Designing a nanobody against a RusA family endodeoxyribonuclease

The target is a RusA family crossover junction endodeoxyribonuclease from Pricia antarctica, or possibly one domain of it.

Target sequence: MKLTLPLPPSDNERLIVAWRQRRMILSKKYRDYKTTATSIILEQNPALFTQPLFAPTFENQLPIYIIFYLKDKRRDASDMLKCLLDVMKTLIYTDDKWVVPIFVAPYRIDKENPRVEVEISGGKDYI

The binder is a nanobody of 112 residues.

Starting sequence: EVQLVESGGGLVQAGGSLRLSCVASGINFDLDFIAWYRQPPGNERDWVATIALGSTKYADSVKGRFTVSRDNAKNTLYLQMNSLEPEDTATYYCWDRDRRIWGQGTLVTVSS

Numbering runs sequentially along each chain and follows no antibody scheme. The site on the target comprises helix residues R31, K34, T35, T38, S39, L42, L48, F49 and T50, strand residue L26, and loop residues Q51, P52, T90, L91 and T94.

Every structure and binding outcome here comes from computation, and none is measured. Each trial applies edits to the parent sequence, meaning the best binder so far, which changes only when a variant is predicted to improve on it.

1. Problem: What is the predicted net effect of D30S+R97K on binding? Solution: A large net loss. Binder D30, in CDR1, has no steady target contact, whereas R97, in CDR3, hydrogen-bonds to the backbone of target L48, Q51, T90 and L91 and lies against Q51 and P52. The variant cannot be placed reliably. Lysine keeps the charge but probably cannot reproduce arginine's spread of hydrogen bonds, although D30S may contribute.

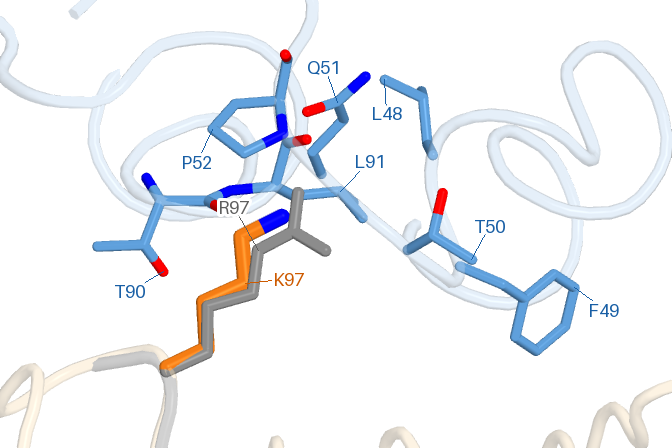
R97K overlaid on the parent's pose near target L48 to P52, T90 and L91, with the old side chain gray, the new one orange and target residues blue. Throughout, dashed lines are the polar contacts of just the one model drawn; the text goes by what most predictions agree on, which may be fewer bonds.

2. Problem: Is the nanobody predicted to bind better with K57V+D98Y? Solution: No, far worse. Binder K57, in CDR2, rests on target F49, and binder D98, in CDR3, hydrogen-bonds to target T90. With both replaced, no dependable binding arrangement emerges. Either branched valine or bulky tyrosine could be responsible.

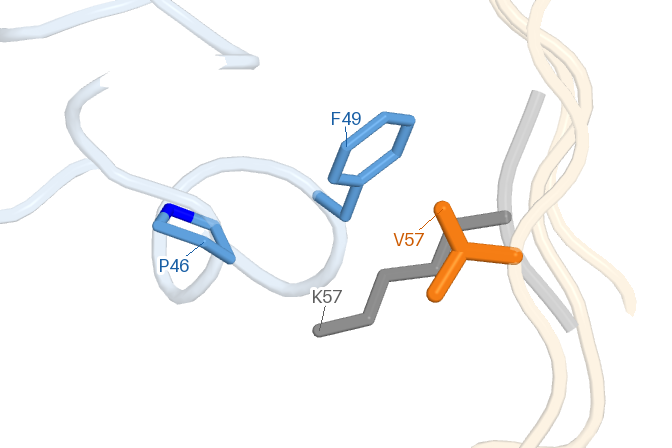
K57V beside target P46 and F49.

3. Problem: Does L53I+R97A leave modelled binding better or worse than that of the parent sequence? Solution: Worse. Binder L53, in CDR2, lies against target K34, T35 and T38. The variant sits differently, with I53 only grazing target R31 and A97 making no steady contact. Alanine cannot supply arginine's side-chain hydrogen bonds, a plausible cause, but neither edit is isolated.

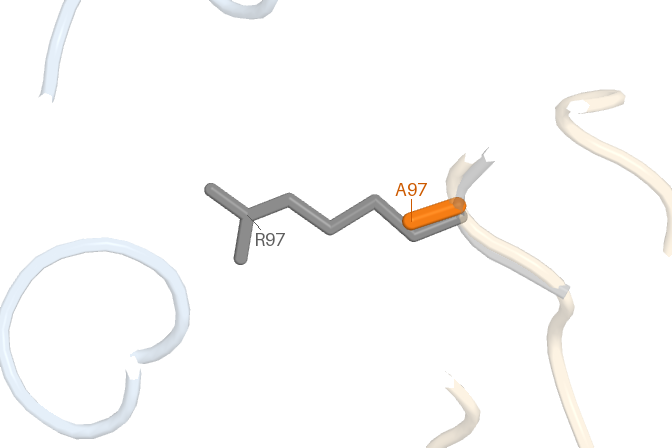
R97A with the old binder overlaid on the new pose and no target residue near enough to draw.

4. Problem: Is predicted binding enhanced by A52L? Solution: No, greatly diminished. Binder A52, in CDR2, lightly touches target T38 and L42, and with leucine there the complex becomes uncertain. The space against this helix probably admits a methyl group and little more.

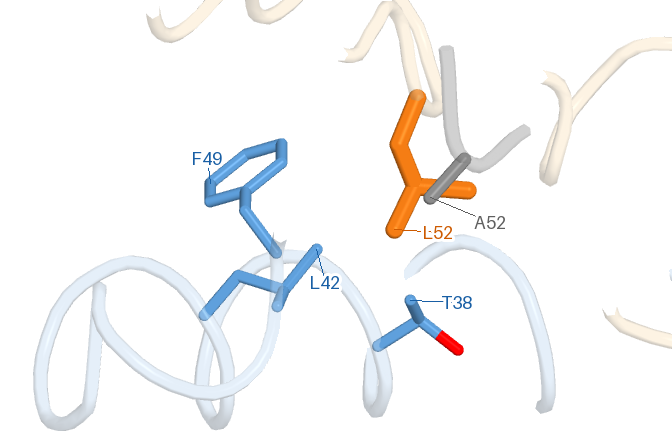
A52L beside target T38, L42 and F49.

5. Problem: What net effect is computed for K57Y? Solution: A large loss in binding. Binder K57 leans on target F49, so tyrosine might seem to offer ring stacking, yet the variant finds no convincing placement. A rigid ring may not fit where flexible lysine can bend aside.

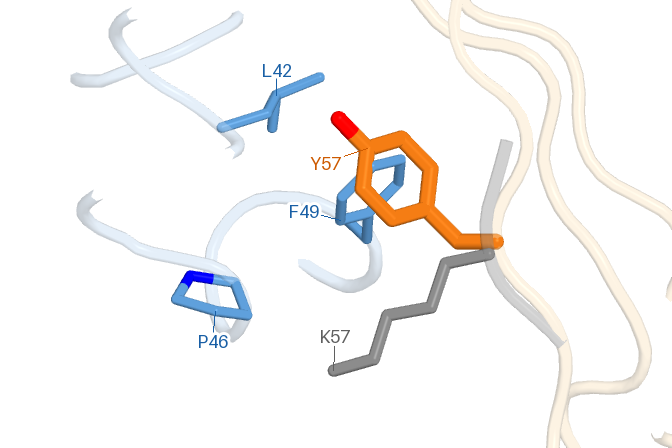
K57Y overlaid on the parent's pose near target L42, P46 and F49.

6. Problem: Is the nanobody expected to bind better with K57G? Solution: Yes, better. Glycine only brushes target F49, where lysine packed, but binder framework residue W47 now meets that ring, and binder F33 gains contact with target K34 and T90. Removing the side chain may let the surfaces settle together. K57G is carried forward into the parent sequence.

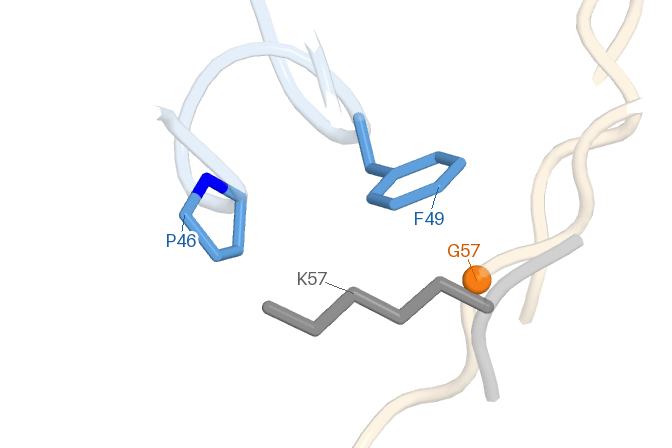
K57G beside target P46 and F49.

7. Problem: Is predicted binding better or worse with G54P+R97F? Solution: Far worse. Binder G54, in CDR2, skims target T35, while binder R97 now bonds to the backbone of target L48, T90 and L91. The variant has no reliable pose. Proline may distort CDR2, and a phenylalanine ring cannot donate those hydrogen bonds, so either edit could matter.

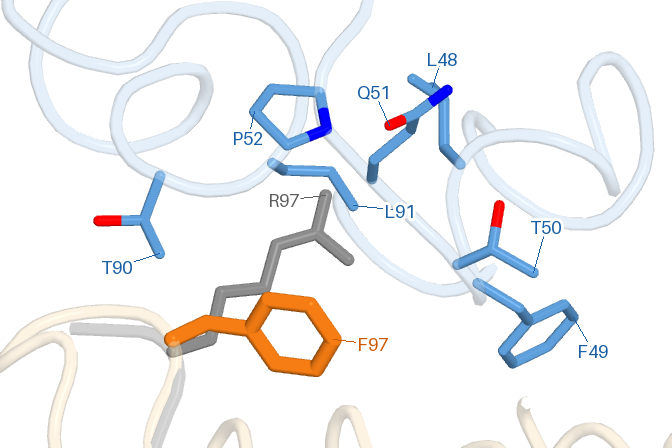
R97F overlaid on the parent's pose near target L48 to P52, T90 and L91.

8. Problem: Does F33S+T50V enhance modelled binding? Solution: No, it is sharply diminished. Binder F33, in CDR1, contacts target K34, T38, T90 and L91. Binder T50, in CDR2, touches target F49 and hydrogen-bonds to its backbone. The variant cannot be positioned with confidence, perhaps because it gives up both a broad ring and threonine's hydroxyl.

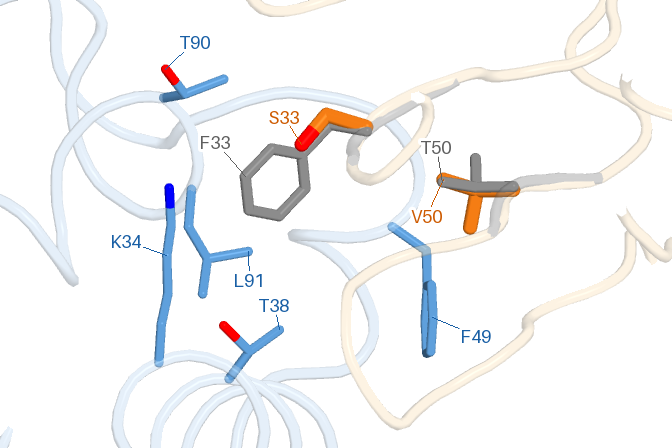
F33S+T50V overlaid on the parent's pose near target K34, T38, F49, T90 and L91.

9. Problem: What is the expected net effect of S55G? Solution: A large loss in binding. Binder S55, in CDR2, sits against target F49, which glycine hardly reaches. Binder F33 also loses its packing with target K34 and T90, as does binder L53 with target T38. Serine seems to support the wider interface, through its own contact or by steadying the loop.

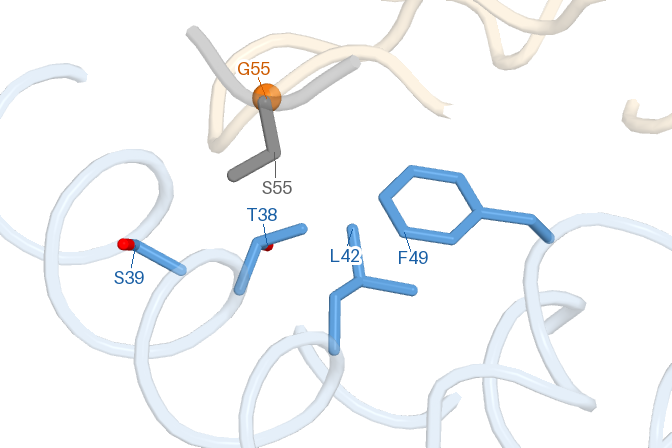
S55G beside target T38, S39, L42 and F49.

10. Problem: Is the nanobody predicted to bind better with R100K? Solution: No, about the same. Binder R100, in CDR3, grazes target T94. Lysine forms a hydrogen bond to that residue's backbone, but binder R97 loses its bond to the backbone of target T90. The changes may cancel, and the edit is not kept.

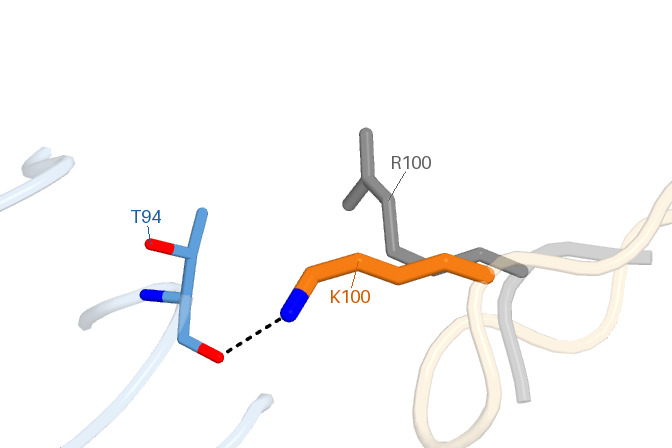
R100K beside target T94.

11. Problem: Does A52E+R100S leave computed binding better or worse? Solution: Far worse. Binder A52 has only light contact with target T38 and L42, as does binder R100 with target T94, yet the variant yields no trustworthy complex. Glutamate may crowd position 52, as leucine seems to, while also burying a charge. The share due to R100S is unknown.

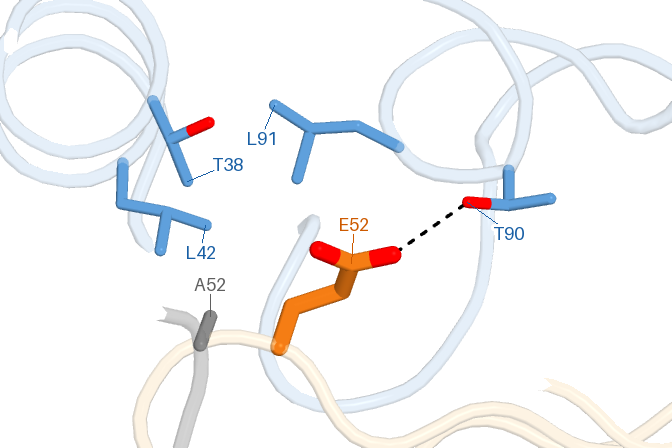
A52E beside target T38, L42, T90 and L91.

12. Problem: Is binding expected to be enhanced by G54S+S55F? Solution: No, greatly diminished. Binder G54 lies just within reach of target T35, and binder S55 meets target F49. After the edits, the binder's placement is uncertain. Phenylalanine may be too large for serine's space, though the pair does not isolate it.

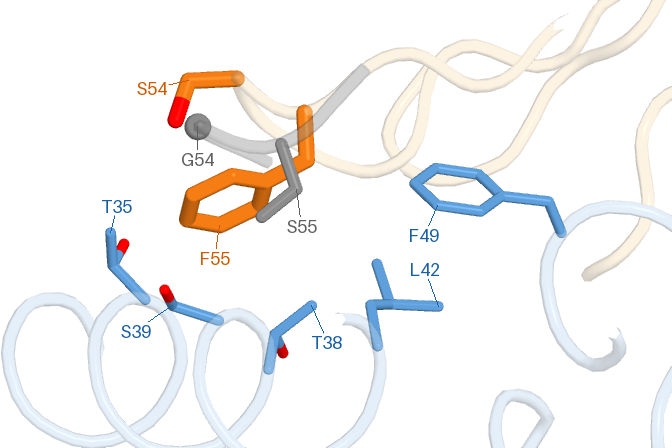
G54S+S55F beside target T35, T38, S39, L42 and F49.

13. Problem: What net effect is predicted for S55G+R97Y? Solution: A large loss in binding. The edits replace a serine that touches target F49 and an arginine that bonds to the target backbone, and no credible pose results. S55G is already unfavorable alone, so this trial says little about tyrosine itself.

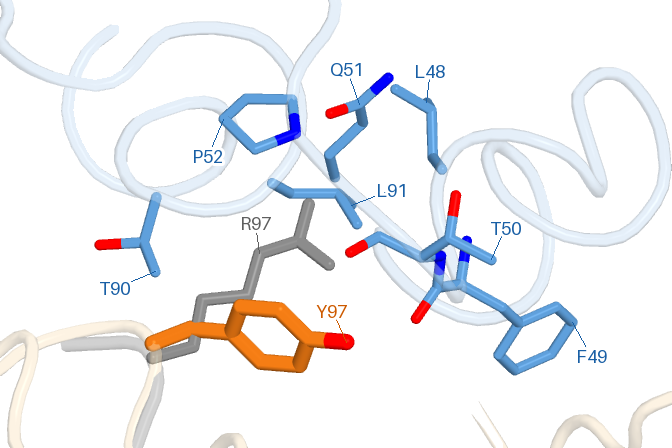
R97Y overlaid on the parent's pose near target L48 to P52, T90 and L91.

14. Problem: Does the modelled nanobody bind better with R100H? Solution: No, about the same. Histidine, like arginine, only brushes target T94. Binder R97 gains a bond to the backbone of target Q51 and contact with target L91, without evident benefit. Position 100 appears peripheral, and the parent sequence stays as it is.

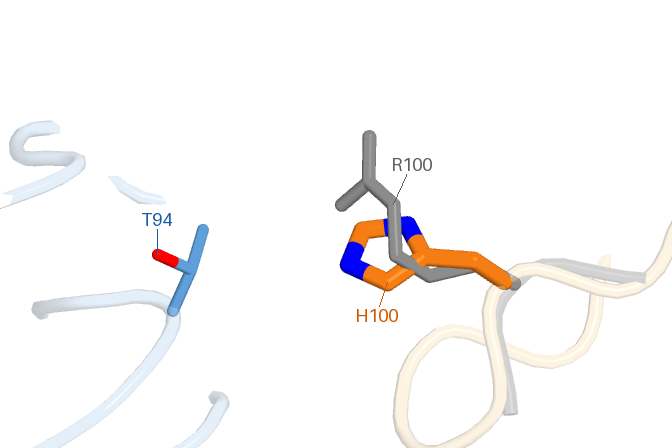
R100H beside target T94.

15. Problem: Does R97L leave predicted binding better or worse? Solution: Far worse. Binder R97 bonds to the backbone of target L48, T90 and L91 and presses against Q51, P52 and T90, whereas leucine retains only a faint touch on T90. This edit isolates position 97 and suggests that hydrophobic bulk cannot replace a long hydrogen-bond donor among backbone carbonyls.

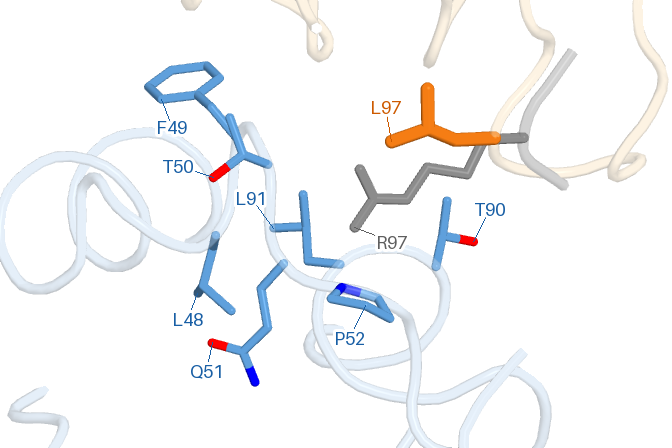
R97L beside target L48 to P52, T90 and L91.

16. Problem: Is computed binding enhanced by T50W+R97F? Solution: No, severely diminished. Binder T50 and R97 both hydrogen-bond to the target backbone, the former at target F49. With two aromatic replacements, no reliable arrangement is found. Lost bonds and crowding are both plausible, and the edits cannot be judged separately.

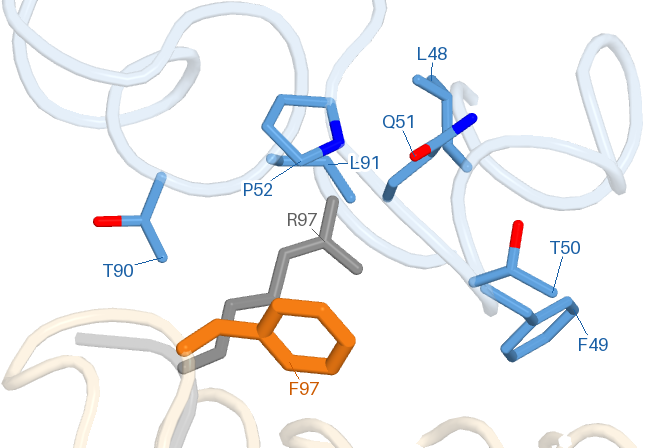
R97F overlaid on the parent's pose near target L48 to P52, T90 and L91.

17. Problem: What is the predicted net effect of I34V+G54T? Solution: A net gain in binding. Binder position 34, in CDR1, has no steady target contact before or after, while T54 rests against target T35, which glycine only skimmed. Binder L31 gains contact with target R31, binder L53 loses its packing with target T38, and binder R97 trades a backbone bond at target L91 for one at F49. Threonine's added surface may explain the gain, but valine could help indirectly. Both edits join the parent sequence.

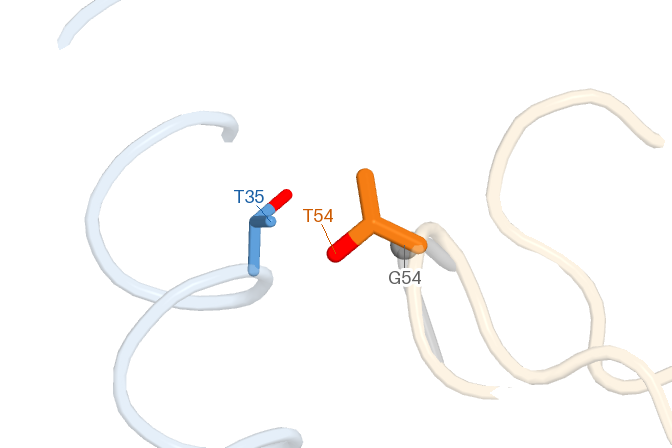
G54T beside target T35.

18. Problem: Is the nanobody expected to bind better with G57I? Solution: No, far worse. Binder G57 makes slight contact with target F49, and the isoleucine variant cannot be placed reliably. Together with the tyrosine result, and less directly the valine one, this suggests that position 57 has little room for rigid or branched side chains.

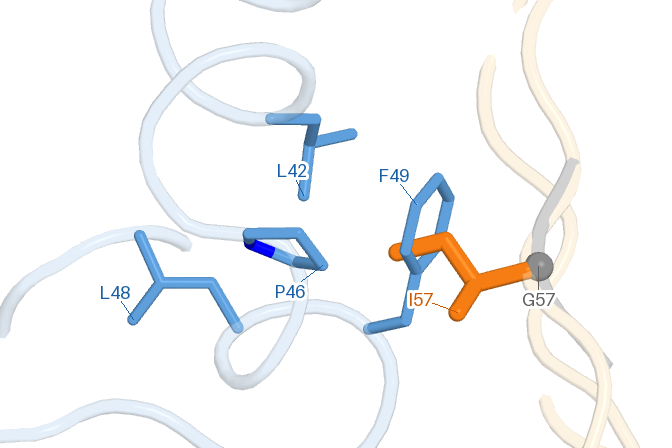
G57I overlaid on the parent's pose near target L42, P46, L48 and F49.

19. Problem: Is modelled binding better or worse with L53V+R97Y? Solution: Far worse. Valine preserves leucine's contacts with target K34 and T35. Binder R97 bonds to the backbone of target L48, F49 and T90, whereas tyrosine bonds to that of target F49 and T50. Its packing also shifts from target Q51, P52 and T90 to target T50. Losing the bridge between two target segments is a likely cause, though L53V may contribute.

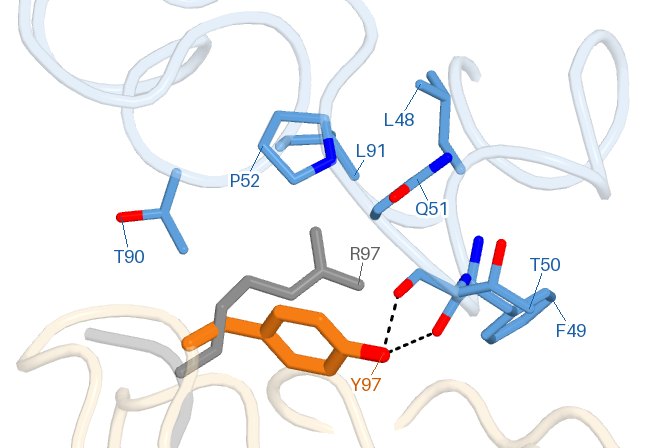
R97Y beside target L48 to P52, T90 and L91.

The best design overall comes from trial 17 and carries I34V+G54T+K57G. It is predicted to bind far better than the starting nanobody, and its interface is modelled with confidence.

Final sequence: EVQLVESGGGLVQAGGSLRLSCVASGINFDLDFVAWYRQPPGNERDWVATIALTSTGYADSVKGRFTVSRDNAKNTLYLQMNSLEPEDTATYYCWDRDRRIWGQGTLVTVSS

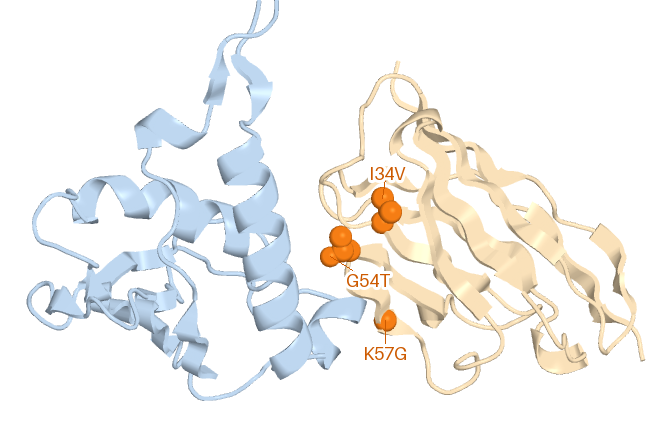
The whole final complex, with the target pale blue, the binder pale orange and side chains that differ from the start as orange spheres.

The predictions favor a binder that links two stretches of target backbone and surrounds target F49. Arginine at binder position 97 supplies the link, bonding to target L48, F49 and T90, with binder D98 also against T90. Every variant that replaces it fares worse, although only leucine is tried alone. Around target F49, the favored design has an aromatic W47 and small hydroxyl-bearing side chains at positions 50 and 55, while its framework Y37 bonds to the backbone of target T50. Nearby, the predictions prefer glycine at binder position 57 and alanine at 52.

Along the target helix from R31 to T38, the favored binder packs with hydrophobic L31, F33 and L53 and a compact T54, which arrives together with V34. Its F33 also reaches target T90 and L91. Binder position 100 accepts lysine or histidine with little predicted change. The predictions argue against adding bulk at 52 or 57, removing the side chain at 55, and giving up arginine at 97.